# A nanobody against a response regulatory domain

The target is a response regulatory domain-containing protein from Robiginitomaculaceae.

Target sequence: MRRFLLVDDDEHEFMFVKFLLKDRYKNDFTLTYAQNIEEAQTHLAKEGVDVILLDDRLSRGLTSADSIPQLQKAAFNVPIIVISKDIDAKHLKDRRRLGITKVVDKFKLRDELANGLLD

Starting nanobody: QVQLAETGGGLVQPGGARTLSCAASESIFRLYFMGWYRQAPGKPRELVAEINDRGDTNYGDSLKGRFTISRDNAANTVNLQMNNLAPEDTALYYCNAVSLYRYSASEYWGQGTQVTVSS

In silico complex, binder last:
């Protein structure tokens, strides 16, 4: 059973990701939802997470470049997949320096899951 | 806005069978998931069965084999065949549907239909 944490400030996008994961993995996953970095850090401090799914843009203009260092304080060595509407954004160009495992186009998430993105 | 209407509930004897039907106000093949959940008094609502837009099915733990979900596109219904019913199957059964739009998902619920398995 894979344990996912989604960090995304939009509940409707959480529901979208939830049902895409359900479609791919049936009952064989868990998804914890955090609307902001503080909630994500709280979950990471209390329970094991196998993969973080991070929306590239959060409230108040935060990008994954801002979010990842804060998440890493709570979750050393947990893979981070960034979900973005713009995978070519300037801040995403140095993915290795940011500690990003992969950047995924939000338009292609269903297909990427079917192709084994999170297997 | 999707409206869902359940039919087929009622009283059934142990070992008996029953089919529940859920009619939708929109075409069911335009819905990403349709399914059935149930809730017994004092217990959380739990998945019984679901079927996606491609006909792939998923069942709650230990219910596969006794319960079967199917789509009837001609009748625009999603049906739940329940076999070998036991008192533990007594619950309020809810139809559920999920639609996708862009990066969002919306979830809809019926009013529920009671299934009671007497001794």
């Amino acid at each position: 059973m894979r344990r996912f944490l989604l960090v995304d400030d939009d509940e409707h996008e959480f529901m979208f990701v939830k049902f895409l994961l359900k479609d791919r993995y049936k009952n064989d996953f868990t998804l914890t939802y955090a609307q902001n970095i503080e909630e994500a850090q709280t979950h990471l401090a209390k329970e094991g997470v196998d993969v973080i799914l991070l929306d590239d843009r959060l409230s108040r203009g935060l990008t994954s470049a801002d979010s990842i260092p804060q998440l890493q304080k709570a979750a050393f060595n947990v893979p981070i997949i960034v979900i973005s509407k713009d995978i070519d954004a300037k801040h995403l160009k140095d993915r290795r320096r940011l500690g990003i495992t992969k950047v995924v186009d939000k338009f292609k998430l269903r297909d990427e899951l079917a192709n084994g993105l999170l297997d | 806005q999707v409206q869902l209407a359940e039919t087929g509930g009622g009283l059934v004897q142990p070992g008996g069978a029953r089919t529940l039907s859920c009619a939708a106000s929109e075409s069911i093949f335009r819905l990403y998931f349709m399914g059935w959940y149930r809730q017994a008094p004092g217990k959380p609502r739990e998945l019984v069965a679901e079927i996606n837009d491609r006909g792939d099915t998923n069942y709650g733990d230990s219910l596969k084999g006794r319960f079967t979900i199917s789509r009837d596109n001609a009748a625009n219904t999603v049906n739940l065949q329940m076999n070998n019913l036991a008192p533990e199957d007594t619950a309020l059964y809810y139809c559920n549907a999920v639609s996708l739009y862009r990066y969002s998902a919306s979830e809809y619920w019926g009013q529920g239909t009671q299934v009671t398995v007497s001794s």

The target's site is a helical surface bearing Met15, Phe16 and Phe19, bordered by polar and charged residues such as His12, Lys22, Asp23 and Arg110. Neighbouring loops add Lys26, Asn27, Lys85, Lys106 and Phe107. Numbering runs sequentially along each chain, without an antibody scheme.

All structures here, and all gains or losses in binding, are computed rather than measured. Every replacement is in the nanobody, and each mutant is compared with the baseline, the best design so far.

## The edges of the site

Problem: CDR2 Arg54 lies near the like-charged target Arg110, and CDR3 Glu107 rests on target Met15. What do R54Y and E107D do?

Solution: The mutant ranks far worse. Tyr54 packs against Arg110, but Asp107 only grazes Met15 and Phe19, and framework Tyr37 loses its hydrogen bond to target Lys22. These losses may outweigh any relief of repulsion.

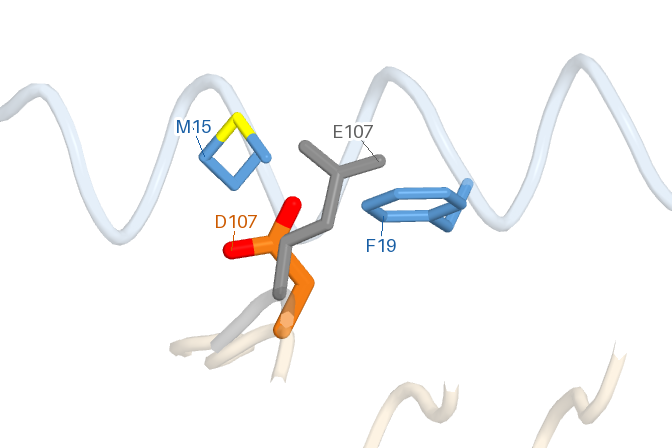
E107D near target Met15 and Phe19, with the old side chain gray, the new one orange and target residues blue. Throughout, dashed lines are the polar contacts of just the one model drawn; the description keeps to bonds found in a majority of the models.

Problem: CDR2 Glu50 forms a salt bridge with target Lys22, while CDR3 Tyr103 contacts target Lys85, Lys106 and Phe107. How do E50D and Y103V fare?

Solution: This mutant is predicted to bind more tightly and becomes the baseline. Asp50 keeps the bridge. Val103 gives up Lys85 but adds target Glu13 and Phe16, and nanobody Ser104 and Ala105 gain contacts with target His12. Compact valine may let CDR3 settle closer.

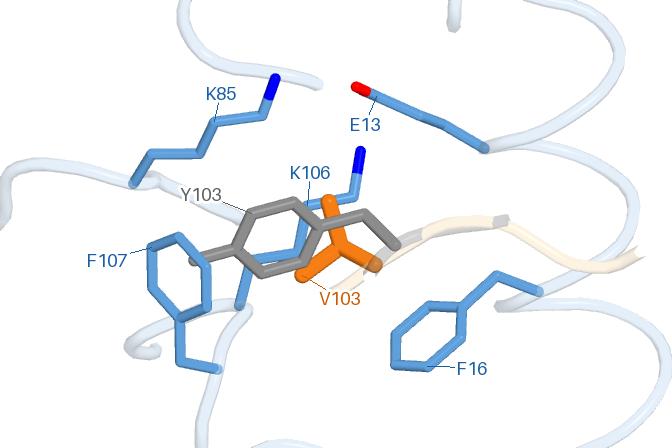
Y103V with target Glu13, Phe16, Lys85, Lys106 and Phe107.

## Around target Phe19 and Asp23

Problem: CDR1 Tyr32 packs against target Phe19, Leu20, Asp23 and Arg110 and hydrogen-bonds to Asp23. Its neighbour Phe33 touches Phe19 and Asp23. What follows from Y32R and F33L?

Solution: The pair scores far below the baseline. Both new residues retain only Phe19, nanobody Asp53 loses its salt bridge to Arg110, and nanobody Val98 and Glu107 leave Phe19. Removing both rings probably loosens the central packing.

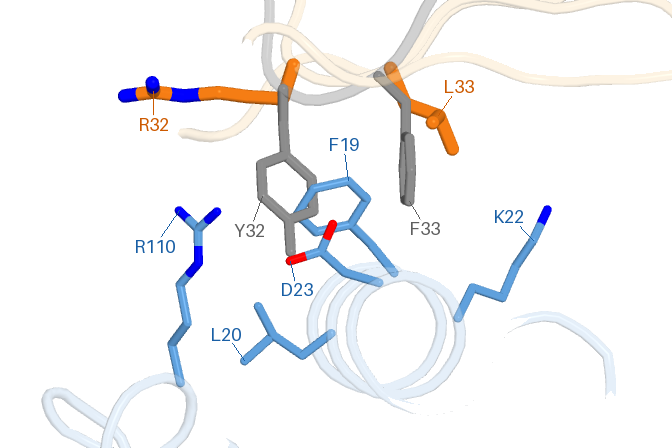
Y32R and F33L with target Phe19, Leu20, Lys22, Asp23 and Arg110.

Problem: CDR2 Asn52 hydrogen-bonds to target Asp23, and CDR3 Ser104 lies against target His12. How do N52I and S104F compare?

Solution: They rank far worse, with no reliable model of the complex. Isoleucine's side chain cannot hydrogen-bond and phenylalanine might crowd His12, so either could be responsible.

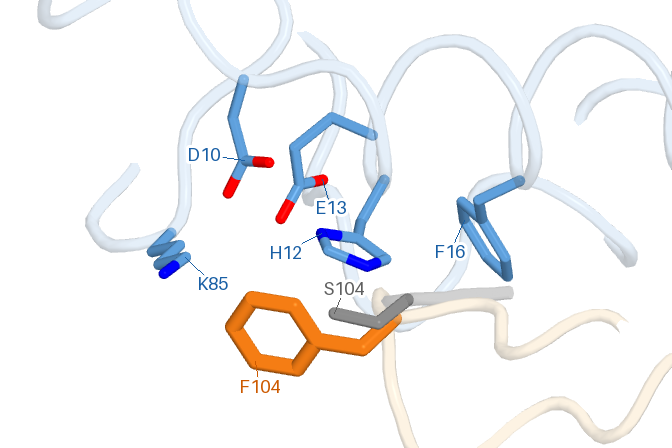
S104F with target Asp10, His12, Glu13, Phe16 and Lys85.

Problem: Phe33 contacts target Phe19 and Asp23, and CDR2 Asp53 pairs with target Arg110. What about F33I and D53F?

Solution: Predicted binding is much weaker, and the nanobody's placement is uncertain. Losing a flat ring, a complementary charge or both could explain this.

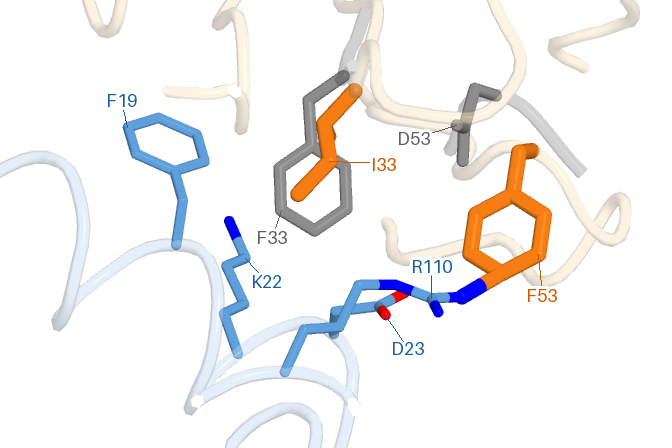
F33I and D53F with target Phe19, Lys22, Asp23 and Arg110.

Problem: F33K replaces that same ring, and S106H replaces a CDR3 serine that grazes target His12. What is the effect?

Solution: The combination is predicted to be strongly deleterious and yields no trustworthy pose. Lysine could in principle pair with target Asp23, but probably covers Phe19 poorly.

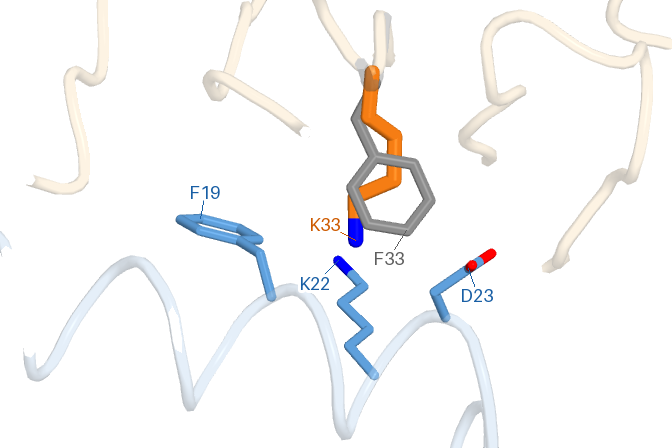
F33K, overlaid on the baseline pose, with target Phe19, Lys22 and Asp23.

## CDR3 and the neighbouring loops

Problem: CDR2 Thr57 now only brushes target Lys26, as CDR3 Arg102 does target Phe16 and Phe107. How do T57S and R102G fare?

Solution: The mutant ranks better and is the new baseline. Ser57 and Gly102 make little contact themselves, but Val103 gains target Lys85, while Tyr37 loses its bond to Lys22. Glycine may let the loop adjust, though the contacts do not settle the cause.

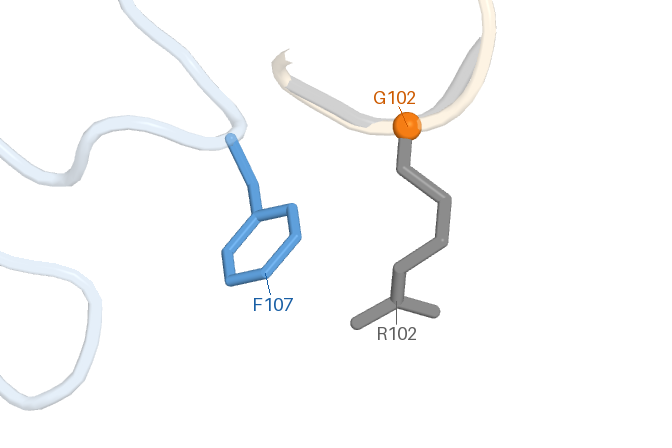
R102G with target Phe107.

Problem: Gly102 grazes target Phe16, and Val103 sits among target Glu13, Phe16, Lys85, Lys106 and Phe107. What do G102L and V103I do?

Solution: The mutant is predicted to bind more weakly. Both positions keep the same partners, so the contacts offer no explanation. Extra bulk or reduced loop freedom is a possibility.

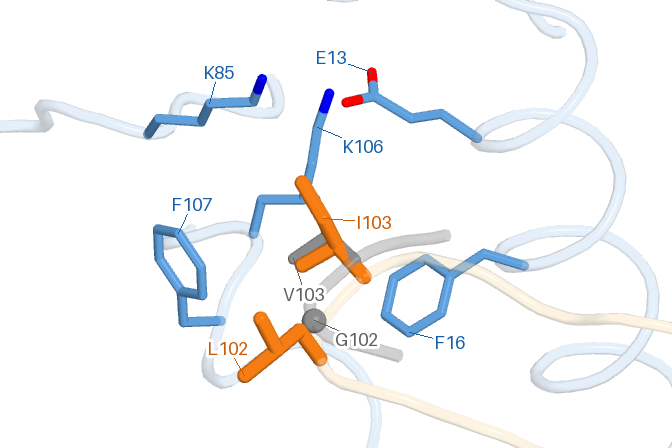
V103I and G102L with target Glu13, Phe16, Lys85, Lys106 and Phe107.

Problem: Tyr32 spans target Phe19, Leu20, Asp23 and Arg110, while Gly102 hardly meets the target. Where do Y32H and G102K rank?

Solution: They fall far below the baseline, without a dependable pose. Histidine may be too polar for the Phe19 and Leu20 surface, although losing the glycine could also contribute.

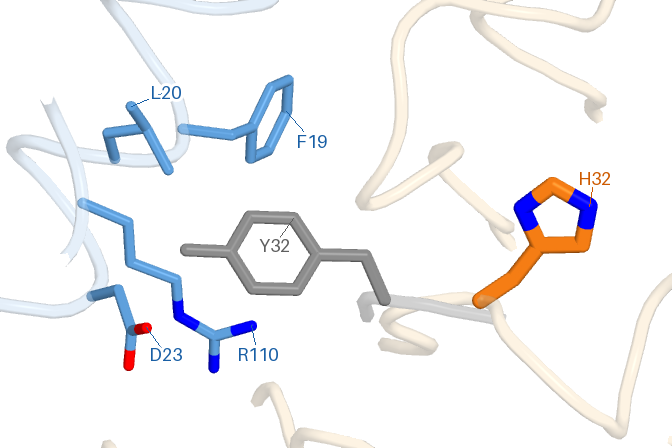
Y32H, overlaid on the baseline pose, with target Phe19, Leu20, Asp23 and Arg110.

Problem: Y32R alters that same tyrosine, and S106Y alters the serine skimming target His12. What happens?

Solution: This mutant ranks far worse and cannot be docked with confidence. Both Y32R mutants fare badly, suggesting that a positive charge is unwelcome beside target Phe19 and Arg110.

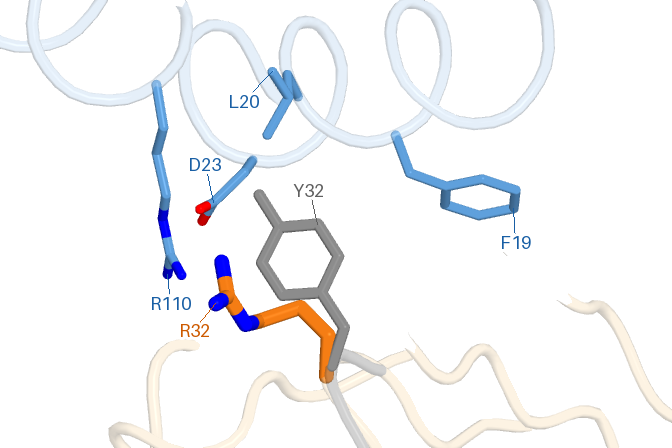
Y32R, overlaid on the baseline pose, with target Phe19, Leu20, Asp23 and Arg110.

Problem: CDR3 Val98 packs against target Phe19, and Ser106 lightly touches target His12. What comes of V98A and S106G?

Solution: Much weaker binding is predicted, with no settled pose. Alanine may leave a gap beside Phe19, and another glycine may make the loop too mobile.

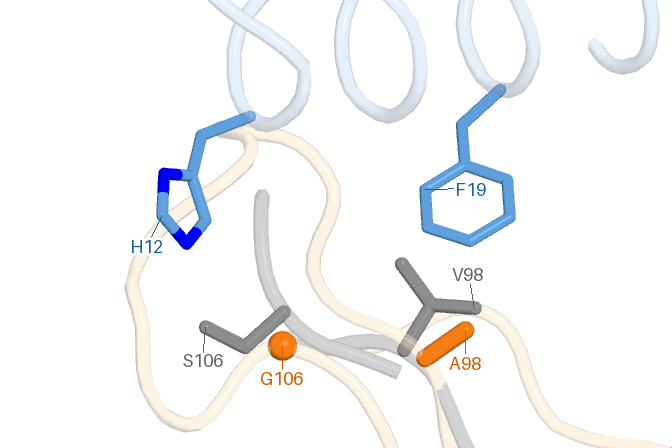
V98A and S106G with target His12 and Phe19.

Problem: Gly102 and Val103 both border target Phe16, with Val103 also reaching Glu13 and the loop residues. How does restoring the starting residues through G102R and V103Y compare?

Solution: It scores below the baseline. Arg102 makes only glancing contacts, and Tyr103 keeps the other partners but loses Phe16. This supports the idea that the smaller pair fits the helix better.

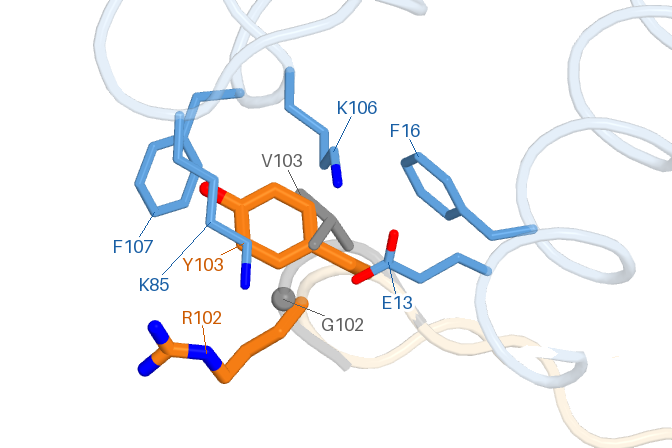
V103Y and G102R with target Glu13, Phe16, Lys85, Lys106 and Phe107.

Problem: Phe33 lies against target Phe19 and Asp23, and Val103 nestles between target Phe16 and Phe107. What do F33I and V103A do?

Solution: The pair is predicted to be highly deleterious, and its binding mode is unresolved. Alanine may underfill its site, but F33I also appeared in an earlier poor mutant and could suffice.

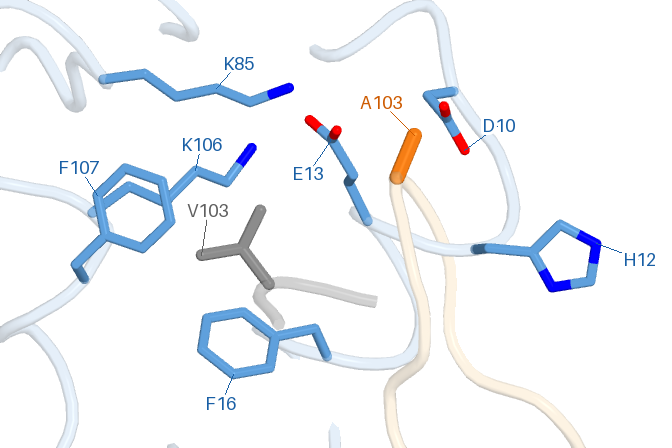
V103A, overlaid on the baseline pose, with target Asp10, His12, Glu13, Phe16, Lys85, Lys106 and Phe107.

Problem: Phe33 and Val98 both contact target Phe19. How do F33L and V98E fare?

Solution: They rank far worse, leaving no credible pose. Leucine offers less flat surface, and glutamate probably pays a price for burying its charge against an aromatic ring.

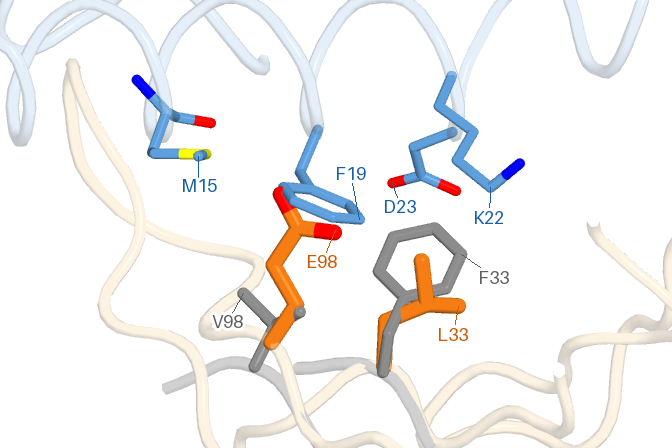
F33L and V98E, overlaid on the baseline pose, with target Met15, Phe19, Lys22 and Asp23.

## CDR2 beside target Lys26 and Asn27

Problem: Ser57 brushes target Lys26, while Tyr32 covers target Phe19 and Leu20 and contacts Asp23 and Arg110. What is the effect of Y32L and S57Y?

Solution: The pair is predicted to be neutral, and the baseline stays. Leu32 keeps only Phe19, and nanobody Asn58 and Tyr59 lose hydrogen bonds to target Asn27. In return, Tyr57's backbone bonds to Lys26, Arg54 packs against Arg110, and nanobody Asp56 escapes the like-charged Asp23. These gains may compensate, or hydrophobic leucine may simply suit position 32 better than arginine or histidine.

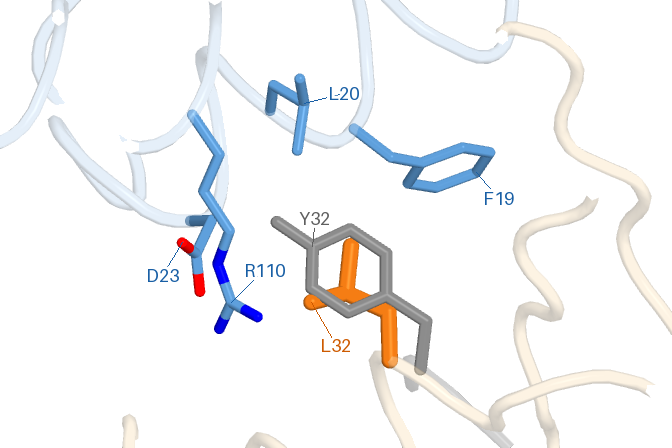
Y32L with target Phe19, Leu20, Asp23 and Arg110.

Problem: CDR2 Asn58 touches target Lys26 and hydrogen-bonds to target Asn27, while Ser106 skims target His12. What do N58Y and S106Y do?

Solution: The mutant scores above the baseline and replaces it. Tyr58 packs against Lys26 and Asn27 while keeping the hydrogen bond, and Tyr106 packs against His12. Tyr37 regains Lys22 and Arg54 meets Arg110, though Tyr59 loses its backbone bond to Asn27. The rings probably add useful surface at the rim, which also points to Y32R as the liability in the earlier S106Y mutant.

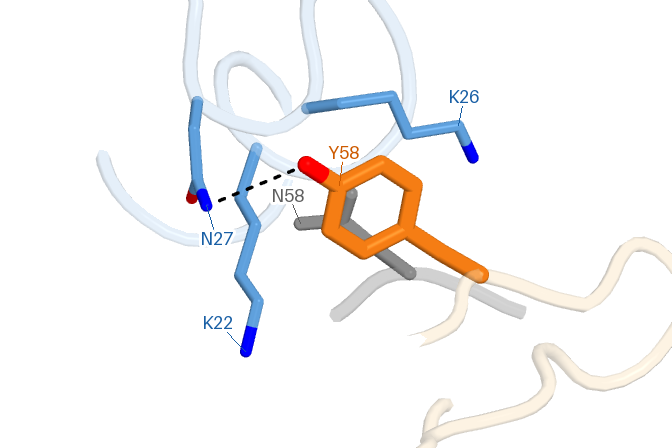
N58Y with target Lys22, Lys26 and Asn27.

## What the target wants

The best design overall carries E50D, T57S, N58Y, R102G, Y103V and S106Y. It ranks far better than the start, and its interface is predicted with confidence.

Final nanobody: QVQLAETGGGLVQPGGARTLSCAASESIFRLYFMGWYRQAPGKPRELVADINDRGDSYYGDSLKGRFTISRDNAANTVNLQMNNLAPEDTALYYCNAVSLYGVSAYEYWGQGTQVTVSS

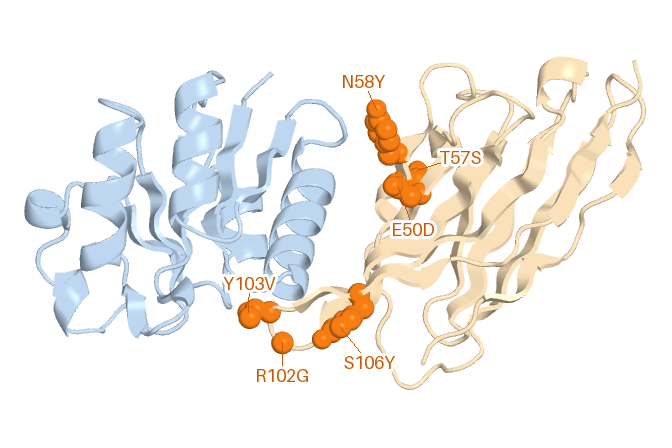
The final complex, with the target pale blue, the nanobody pale orange and side chains that differ from the start as orange spheres.

Replacements were tested in pairs, so individual preferences remain inferences. The predictions favor a hydrophobic centre, with nanobody Tyr32, Phe33 and Val98 around target Phe19 and Leu100 on target Phe16. Every mutant lacking Phe33 ranks far worse, whereas position 32 accepts leucine in one pairing.

Around that centre, they favor polar partners: nanobody Asp50 and Tyr37 for target Lys22, Asn52 for target Asp23, and Asp53 for target Arg110. In CDR3, they favor Gly102 beside a compact Val103, with the Ala105 backbone bonded to target His12. Tyrosines at nanobody positions 58 and 106 appear to suit the rim.

They disfavor charged side chains at nanobody positions 32, 33 and 98, histidine at 32, added bulk at 102 and 103, and trimming Val98 or Val103 to alanine.